Designing a helical minibinder against NapF

A helix-borne glutamate, with an aspartate close by, stands out in a region rich in cysteine, valine and glycine on the target, the ferredoxin-type protein NapF from Roseateles.

Target sequence: MLAAKSHGNVLALISNKAAGARAQHNARMDPGRRFLFRPSMARAAVQRPPGAVAEPAFLASCTRCDACIKACPAGVIRRGDGGFPEMDFRSAGCDACGACIPACTVSALRPPLLFRDWQAQIGAQCLAQQGVECRVCGEACDAAAIRFRPRLGGVAQPEVSPSACTACGACVGVCPSGAVSMRRA

The binder began as a 63-residue, two-helix design loaded with lysine and arginine: QKRKKLIKIIKKILKRMKKSMKNFRKNDKRFKKNGKFKKKFIRKMRRAMRAMERAYRHVERQL

Predicted complex (target, then binder):
């Protein structure tokens, strides 16, 4: 289970707060108003290793010791902004081995072995959208969360099932056009 | 013209795919040397590599 750099590759994490972390309620939806301005998101979402506690508690408890990074046999956890661990799906996906959880002696990672609120997203660079048959992401997906919908006069289009996706990121690094990323759902 | 732009895009995609396949081969050698990787994980990586090779041939035919 791996995640691509959904929002964390360039934008500041908690340690580089530009606008605060109140984006979730920044826009109160009034039926008579249109929101045409840029959302004021304080930081990009970063996918933490599986089993991570909620982001505020994770940042408060993680000692940045690298134990989870060293324990990951697939090499899919890297040192990110502020020295905090984050998922890196450029070369592989998470295989759900769980080794990172017992390596975390401060319990910033704990059971269950899950990536909550993350999902694979397939973007416009997808080869199938350009008429080139490609099933690489589906072949990488152990959860069978990527279906290929038939398209009249063209090639089948990949579609991610939100309920089936485990956010393991296996589909990200294998995408030949770089069209697959992880996003917070 | 539009055809020349499309060929250029396809060549970029082929180059990226070759780089990805090279990275897969490096990872496969690392997995073979390190006996701690699960066999299921290795099989999954090799399945994705074969799918990449198939996709490469499909893209190449666009030239």
């Amino acid at each position: 289970m791996l995640a691509a750099k959904s929002h964390g590759n360039v934008l500041a994490l908690i340690s580089n707060k530009a606008a605060g972390a109140r984006a979730q309620h920044n826009a109160r939806m009034d039926p008579g108003r249109r929101f045409l301005f840029r959302p004021s998101m304080a930081r990009a979402a970063v996918q933490r290793p599986p089993g991570a506690v909620a982001e505020p508690a994770f940042l408060a408890s993680c000692t940045r010791c690298d134990a989870c990074i060293k324990a990951c046999p697939a090499g899919v956890i890297r040192r990110g902004d502020g020295g905090f661990p984050e998922m890196d799906f450029r070369s592989a996906g998470c295989d759900a081995c769980g080794a990172c959880i017992p390596a975390c002696t401060v319990s910033a990672l704990r059971p269950p072995l899950l990536f909550r609120d993350w999902q694979a997203q397939i973007g416009a660079q997808c080869l199938a959208q350009q008429g080139v048959e490609c099933r690489v992401c589906g072949e990488a997906c152990d959860a069978a969360a990527i279906r290929f919908r038939p398209r009249l006069g063209g090639v089948a289009q990949p579609e991610v099932s939100p309920s089936a996706c485990t956010a393991c990121g296996a589909c990200v690094g294998v995408c030949p056009s770089g069209a697959v990323s992880m996003r917070r759902a | 013209q539009k055809r020349k732009k499309l060929i250029k895009i396809i060549k970029k995609i082929l180059k990226r795919m070759k780089k990805s396949m090279k990275n897969f081969r490096k990872n496969d050698k690392r997995f073979k040397k390190n006996g701690k990787f699960k066999k299921k994980f290795i099989r999954k990586m090799r399945r994705a590599m074969r799918a990449m090779e198939r996709a490469y041939r499909h893209v190449e035919r666009q030239l």

All structures and binding changes here were computed, not measured. Each round altered the best design so far, called the template. Residues belong to the binder unless labelled as the target's.

1. Binding was evaluated for Ile13Gln and Ala51Arg, which were predicted to hurt it. Helix 1 traded a hydrophobic side chain for an amide, and helix 2 gained a bulky cation. Neither the start nor the variant could be placed reliably on the target, so contacts offered no explanation.

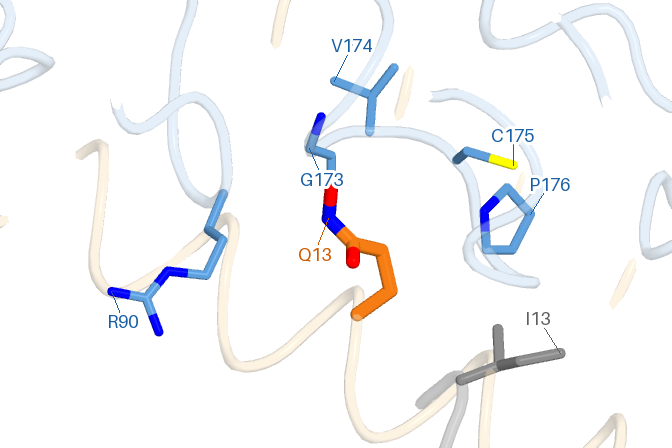
Ile13Gln near target Arg90 and Gly173 to Pro176, with the old side chain gray, the new one orange and target residues blue. The close-ups each come from a single predicted structure, whose polar contacts are dashed; only those that persist from model to model count as bonds in the text.

2. For Lys38Leu and Val59Tyr, the model returned impaired binding. Helix 2 lost a charge and gained an aromatic ring, but the binder's placement remained uncertain.

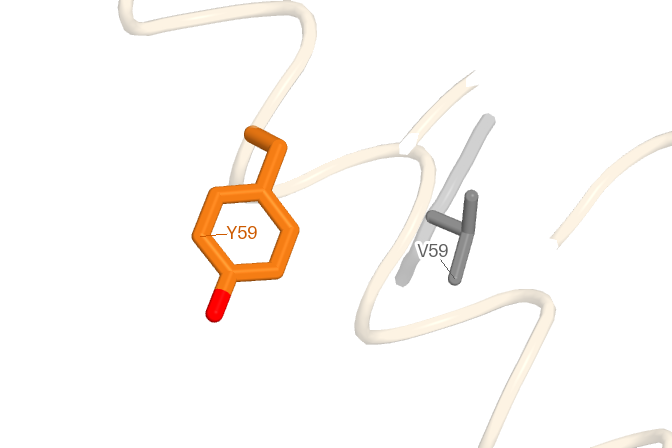
Val59Tyr, with no target residue close enough to draw.

3. Arg47Glu with Ala55Glu was worth a look, because it lowered predicted binding. Both made helix 2 more acidic, though without a dependable complex, charge repulsion was only a guess.

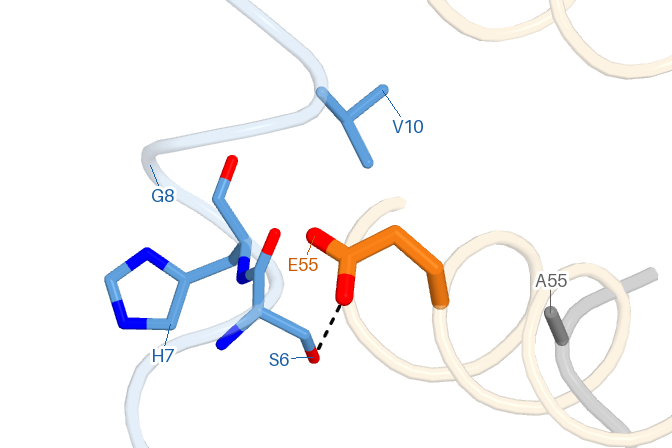
Ala55Glu with target Ser6, His7, Gly8 and Val10.

4. Phe24Thr, Arg47Ala and Met52Glu in the binder weakened modelled binding. Each helix gave up a large hydrophobic side chain, and helix 2 also lost a cation. No trustworthy contacts showed which loss mattered.

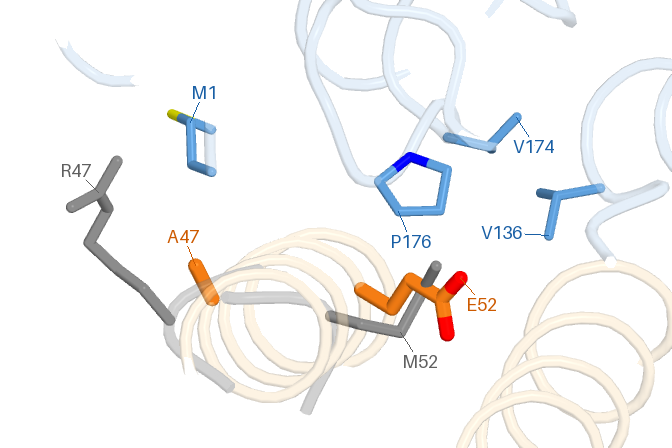
Met52Glu and Arg47Ala with target Met1, Val136, Val174 and Pro176.

5. With Phe24Ile, Phe41Tyr and Arg54Asn, the binder was expected to hold the target less firmly. Helix 1 lost a ring, while helix 2 gained a hydroxyl and shed a charge. The docking stayed unresolved.

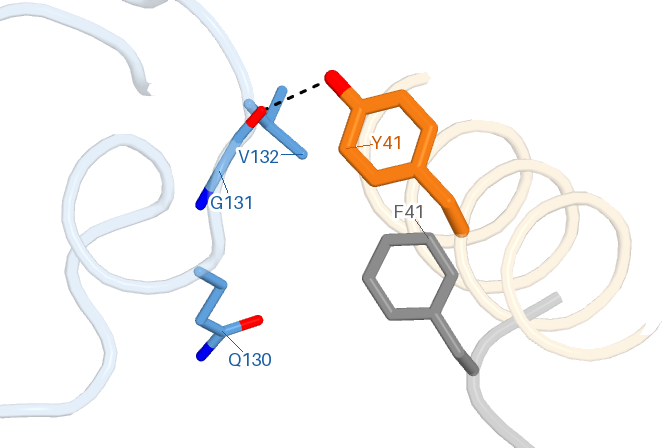
Phe41Tyr with target Gln130, Gly131 and Val132.

6. Arg30Gly, Lys38Ile and Arg47Glu were evaluated together and hurt predicted binding. All removed positive charge, and glycine may have loosened helix 1, but there was no reliable interface to inspect.

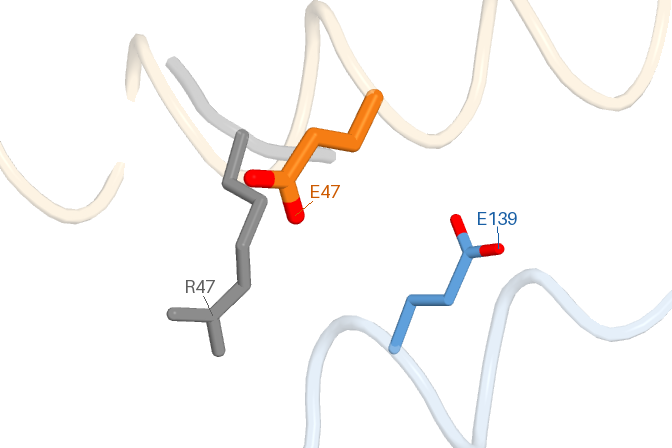
Arg47Glu with target Glu139.

7. Model output for Met17His, Met52Leu and Val59Ile indicated poorer binding. Helix 1 became more polar, while the helix 2 substitutions mainly altered hydrophobic shape. Again, no clear binding mode emerged.

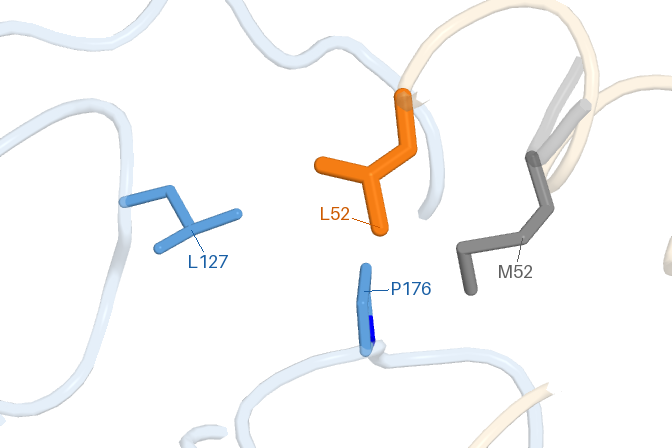
Met52Leu with target Leu127 and Pro176.

8. Lys44His with Arg54Ala deserved a look, as it impaired computed binding. Helix 2 lost long, positively charged side chains, but their partners, if any, could not be assigned.

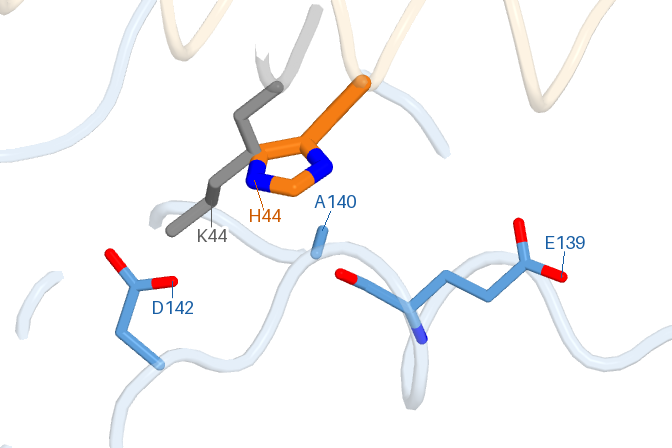
Lys44His with target Glu139, Ala140 and Asp142.

9. Met17Trp, Asn27Trp and Val59Trp in the binder weakened predicted binding. Large aromatic rings on both helices did not settle it onto a site, and the starting design remained the template.

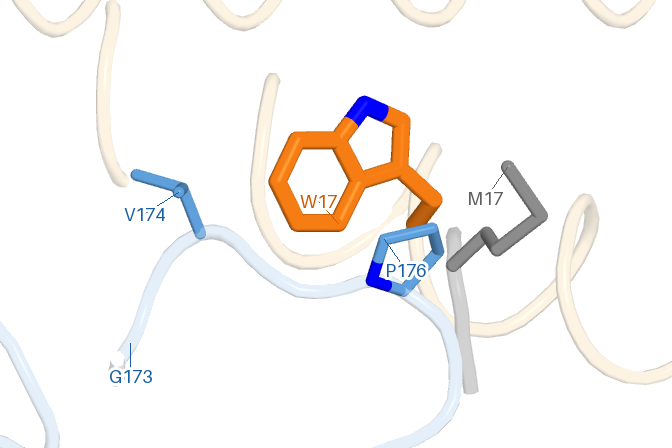
Met17Trp with target Gly173, Val174 and Pro176.

10. With Ser20His, Phe41Trp and Arg57Leu, the binder was predicted to hold the target far more firmly. It now adopted a well-defined position. His20 on helix 1 rested against target Val174, while on helix 2, Trp41 grazed target Ser91 and Ala92 and Leu57 had no consistent partner. The larger rings may have improved the fit, but these modest contacts hardly explained so large a gain, and no substitution was tested alone. All three entered the template.

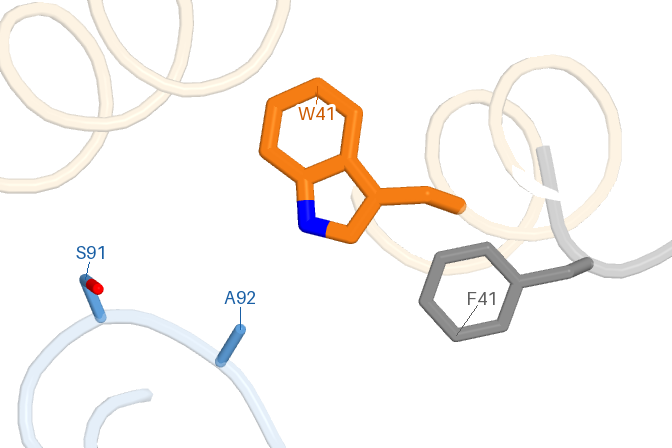
Phe41Trp with target Ser91 and Ala92.

11. Binding was evaluated for Lys19Val and Lys44Arg, which helped it in the prediction. Position 19 on helix 1 had no lasting target contact before or after. On helix 2, Lys44 had lain against target Ala140 and Asp142, forming a salt bridge with the latter. Arg44 kept that bridge and rested on target Ala140 and Ala170, while Ala51 gained contact with target Glu139. Helix 2 may have seated more snugly, though an indirect effect of Val19 was also possible. Both substitutions were carried forward.

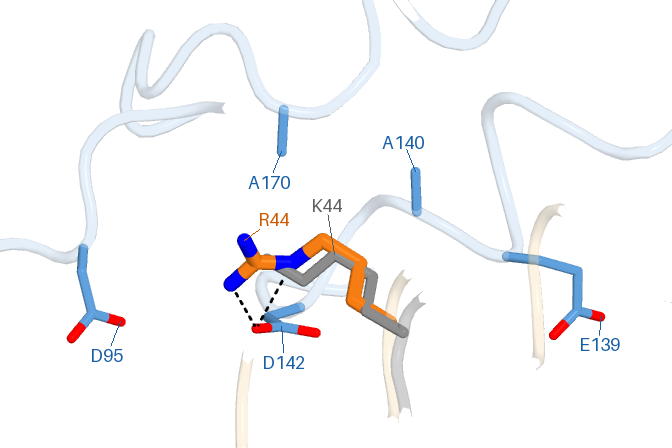
Lys44Arg with target Asp95, Glu139, Ala140, Asp142 and Ala170.

12. For Lys5Asp and Arg44Thr, the model gave greatly impaired binding. On helix 1, Asp5 lost the lysine's faint contact with target Gln130. Thr44 touched target Ala140 and Val174 but, being short and neutral, could not keep the salt bridge to target Asp142. The binder shifted, and Arg16 lost its hydrogen bond to the backbone of target Gly173. The missing charge pair was a plausible cause, though not an isolated one.

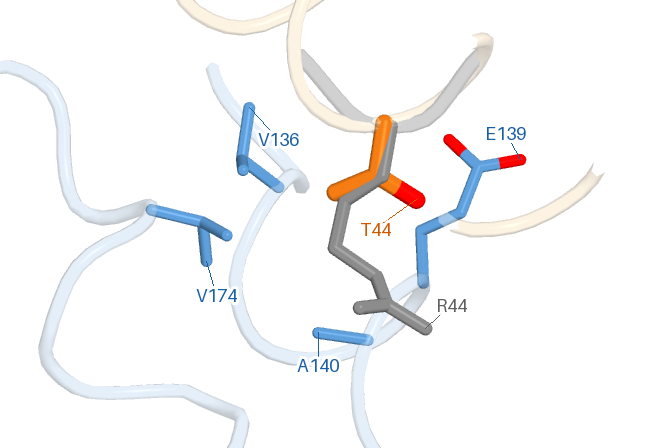
Arg44Thr with target Val136, Glu139, Ala140 and Val174.

13. Ile9Lys with Asn27Arg was worth a look, because it sharply reduced predicted binding. On helix 1, Ile9 had nestled against target Leu127 and Val132, and Asn27 had brushed target Ser91. Neither replacement held a contact. The binder moved, and Arg16 lost its backbone hydrogen bonds to target Gly173 and Cys175. A charged side chain probably suited the hydrophobic patch poorly.

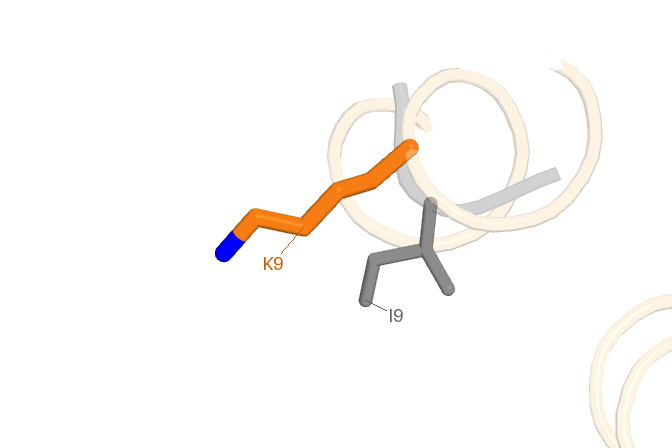
Ile9Lys, with no target residue near enough to show.

14. Lys40Arg and Arg47Ala in helix 2 greatly weakened modelled binding. Arg40 retained the salt bridge to target Asp95 but not the lysine's packing. Arg47 had formed salt bridges with target Glu139 and Asp142 and hydrogen-bonded to that glutamate's backbone, whereas Ala47 scarcely reached the glutamate. Arg16 and Ala51 also lost packing, although His20 gained a hydrogen bond to the backbone of target Gly173. Losing the Arg47 network seemed the likelier cause, but Arg40 could have contributed.

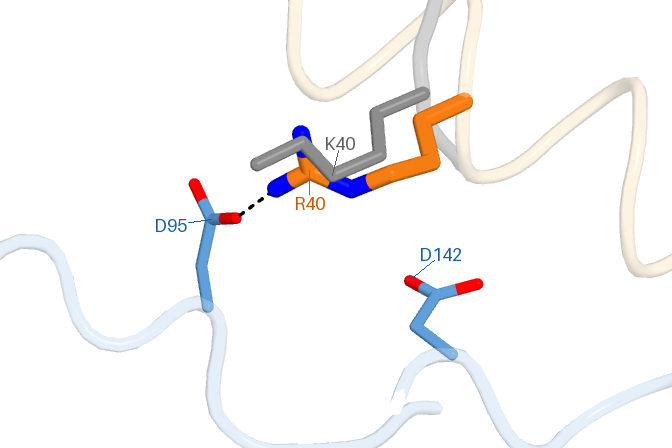
Lys40Arg with target Asp95 and Asp142.

15. With Ile9His and Arg30Val, the binder was expected to hold the target much less firmly. His9 gave up the contacts with target Leu127 and Val132, and valine's side chain could not replace the hydrogen bond from Arg30 to the backbone of target Ala74. The binder shifted, partly disengaging Arg16. As in round 13, a polar residue at position 9 accompanied a large decline, suggesting a preference for hydrophobic packing there.

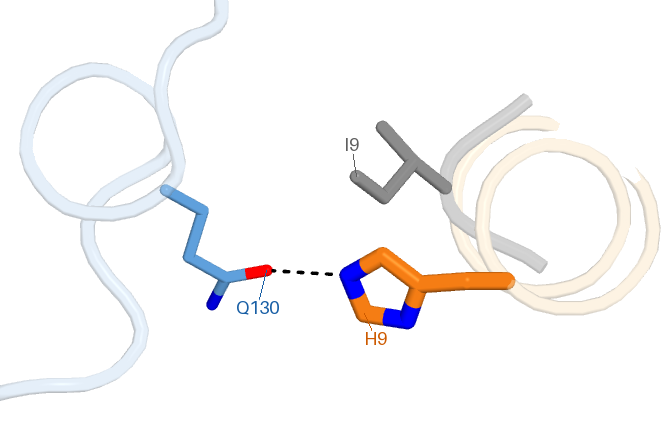
Ile9His with target Gln130.

16. His20Asn and Arg44Lys were evaluated together and neither clearly helped nor hurt predicted binding. His20 had by now only skimmed target Val174, and Asn20 lightly touched both it and target Gly173. Lys44 preserved the salt bridge to target Asp142. Ala51 and Arg54 lost contacts with target Glu139, perhaps offset by new ones from Lys12, Arg16 and Asn23 to target Ser177, Gly173 and Arg90, respectively. Either cation appeared workable at position 44, and the template stayed unchanged.

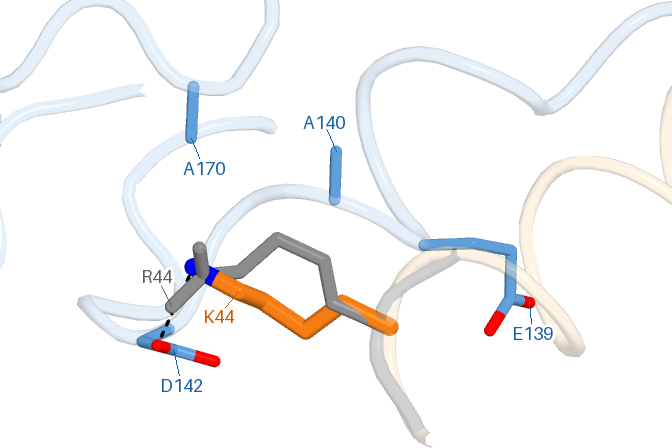
Arg44Lys with target Glu139, Ala140, Asp142 and Ala170.

17. Model output for Asn27Arg, Lys40Arg and Val59Ile showed severely impaired binding. Arg27 exchanged a light touch on target Ser91 for packing against target Ala74 and Ala92, with a backbone hydrogen bond to the former. Ile59, like the valine, lay against target Val132. Arg40 reached target Asp142 and bonded to the backbone of target Asp95, but the salt bridge was gone. The binder shifted, and Arg16 and Phe37 lost packing, so the new contacts may have come at the expense of the overall fit.

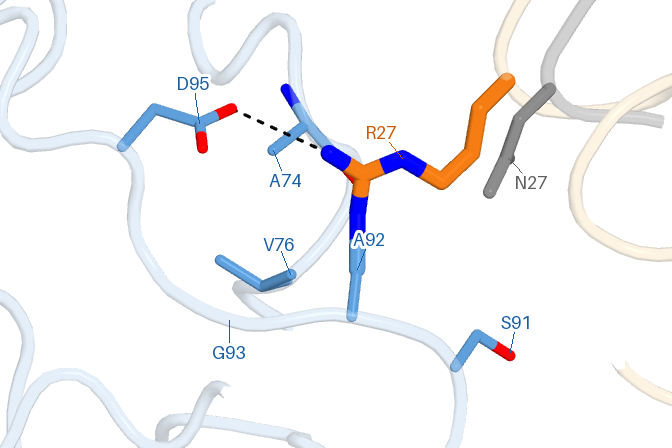
Asn27Arg with target residues including Ala74, Ser91, Ala92 and Asp95.

18. Arg16Phe with Ala55Arg merited a look, because it cut predicted binding drastically. Arg16 had lain along target Val174, Cys175 and Pro176, donating hydrogen bonds to that loop's backbone, which a phenyl ring cannot do. Ala55 on helix 2 had sat against target Cys134, where arginine may not have fitted. The variant could not be placed reliably, so either substitution might have been responsible.

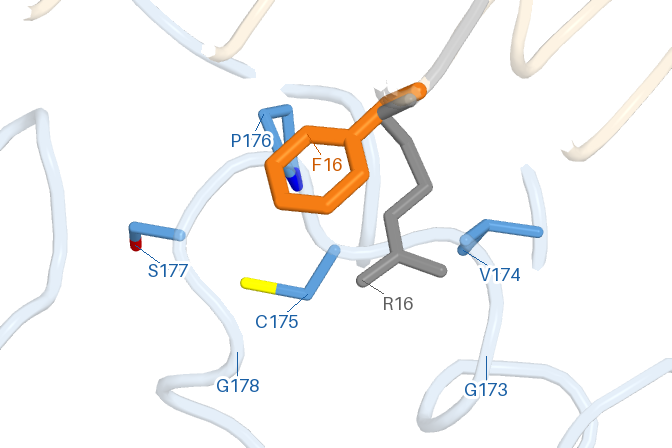
Arg16Phe overlaid on the template's pose, with target Gly173 to Gly178.

The best design came from round 11. It carried Lys19Val, Ser20His, Phe41Trp, Lys44Arg and Arg57Leu, had a confidently modelled interface, and was predicted to bind far better than the start.

Final sequence: QKRKKLIKIIKKILKRMKVHMKNFRKNDKRFKKNGKFKKKWIRRMRRAMRAMERAYLHVERQL

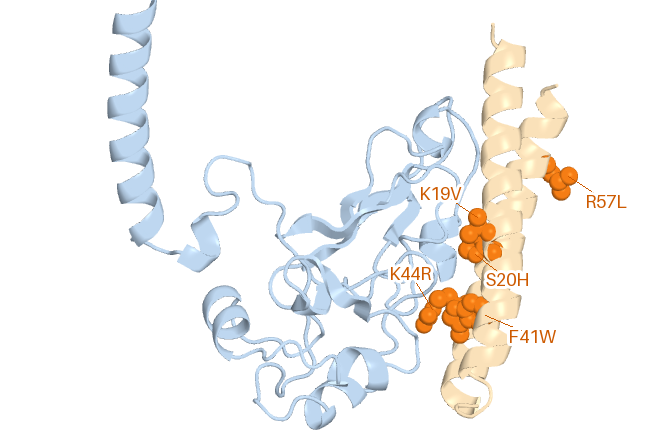
The final complex, with the target pale blue, the binder pale orange and side chains that differ from the start as orange spheres.

For this target, the predictions favored cations on helix 2 facing acidic residues: Lys40 at target Asp95, arginine or lysine at position 44 beside target Asp142, and Arg47 and Arg54 at target Glu139. On helix 1, they favored hydrogen-bond donors for target loop backbones, namely Arg16 and Arg30. Nonpolar packing came from Ile9, Ile13 and Val59 around target Leu127 and Val132, from Met52 and the small alanines at 48, 51 and 55 around target Cys134, Val136 and Val174, and from Phe31 and Phe37 at target Ala74. His20, Trp41 and Leu57 were favored only as a set.

Because substitutions always came in groups, the warnings remained inferences. The predictions argued against polar residues at position 9, loss of positive charge at 44 or 47, arginine at 27 or 40, phenylalanine at 16, and large charged side chains at 55.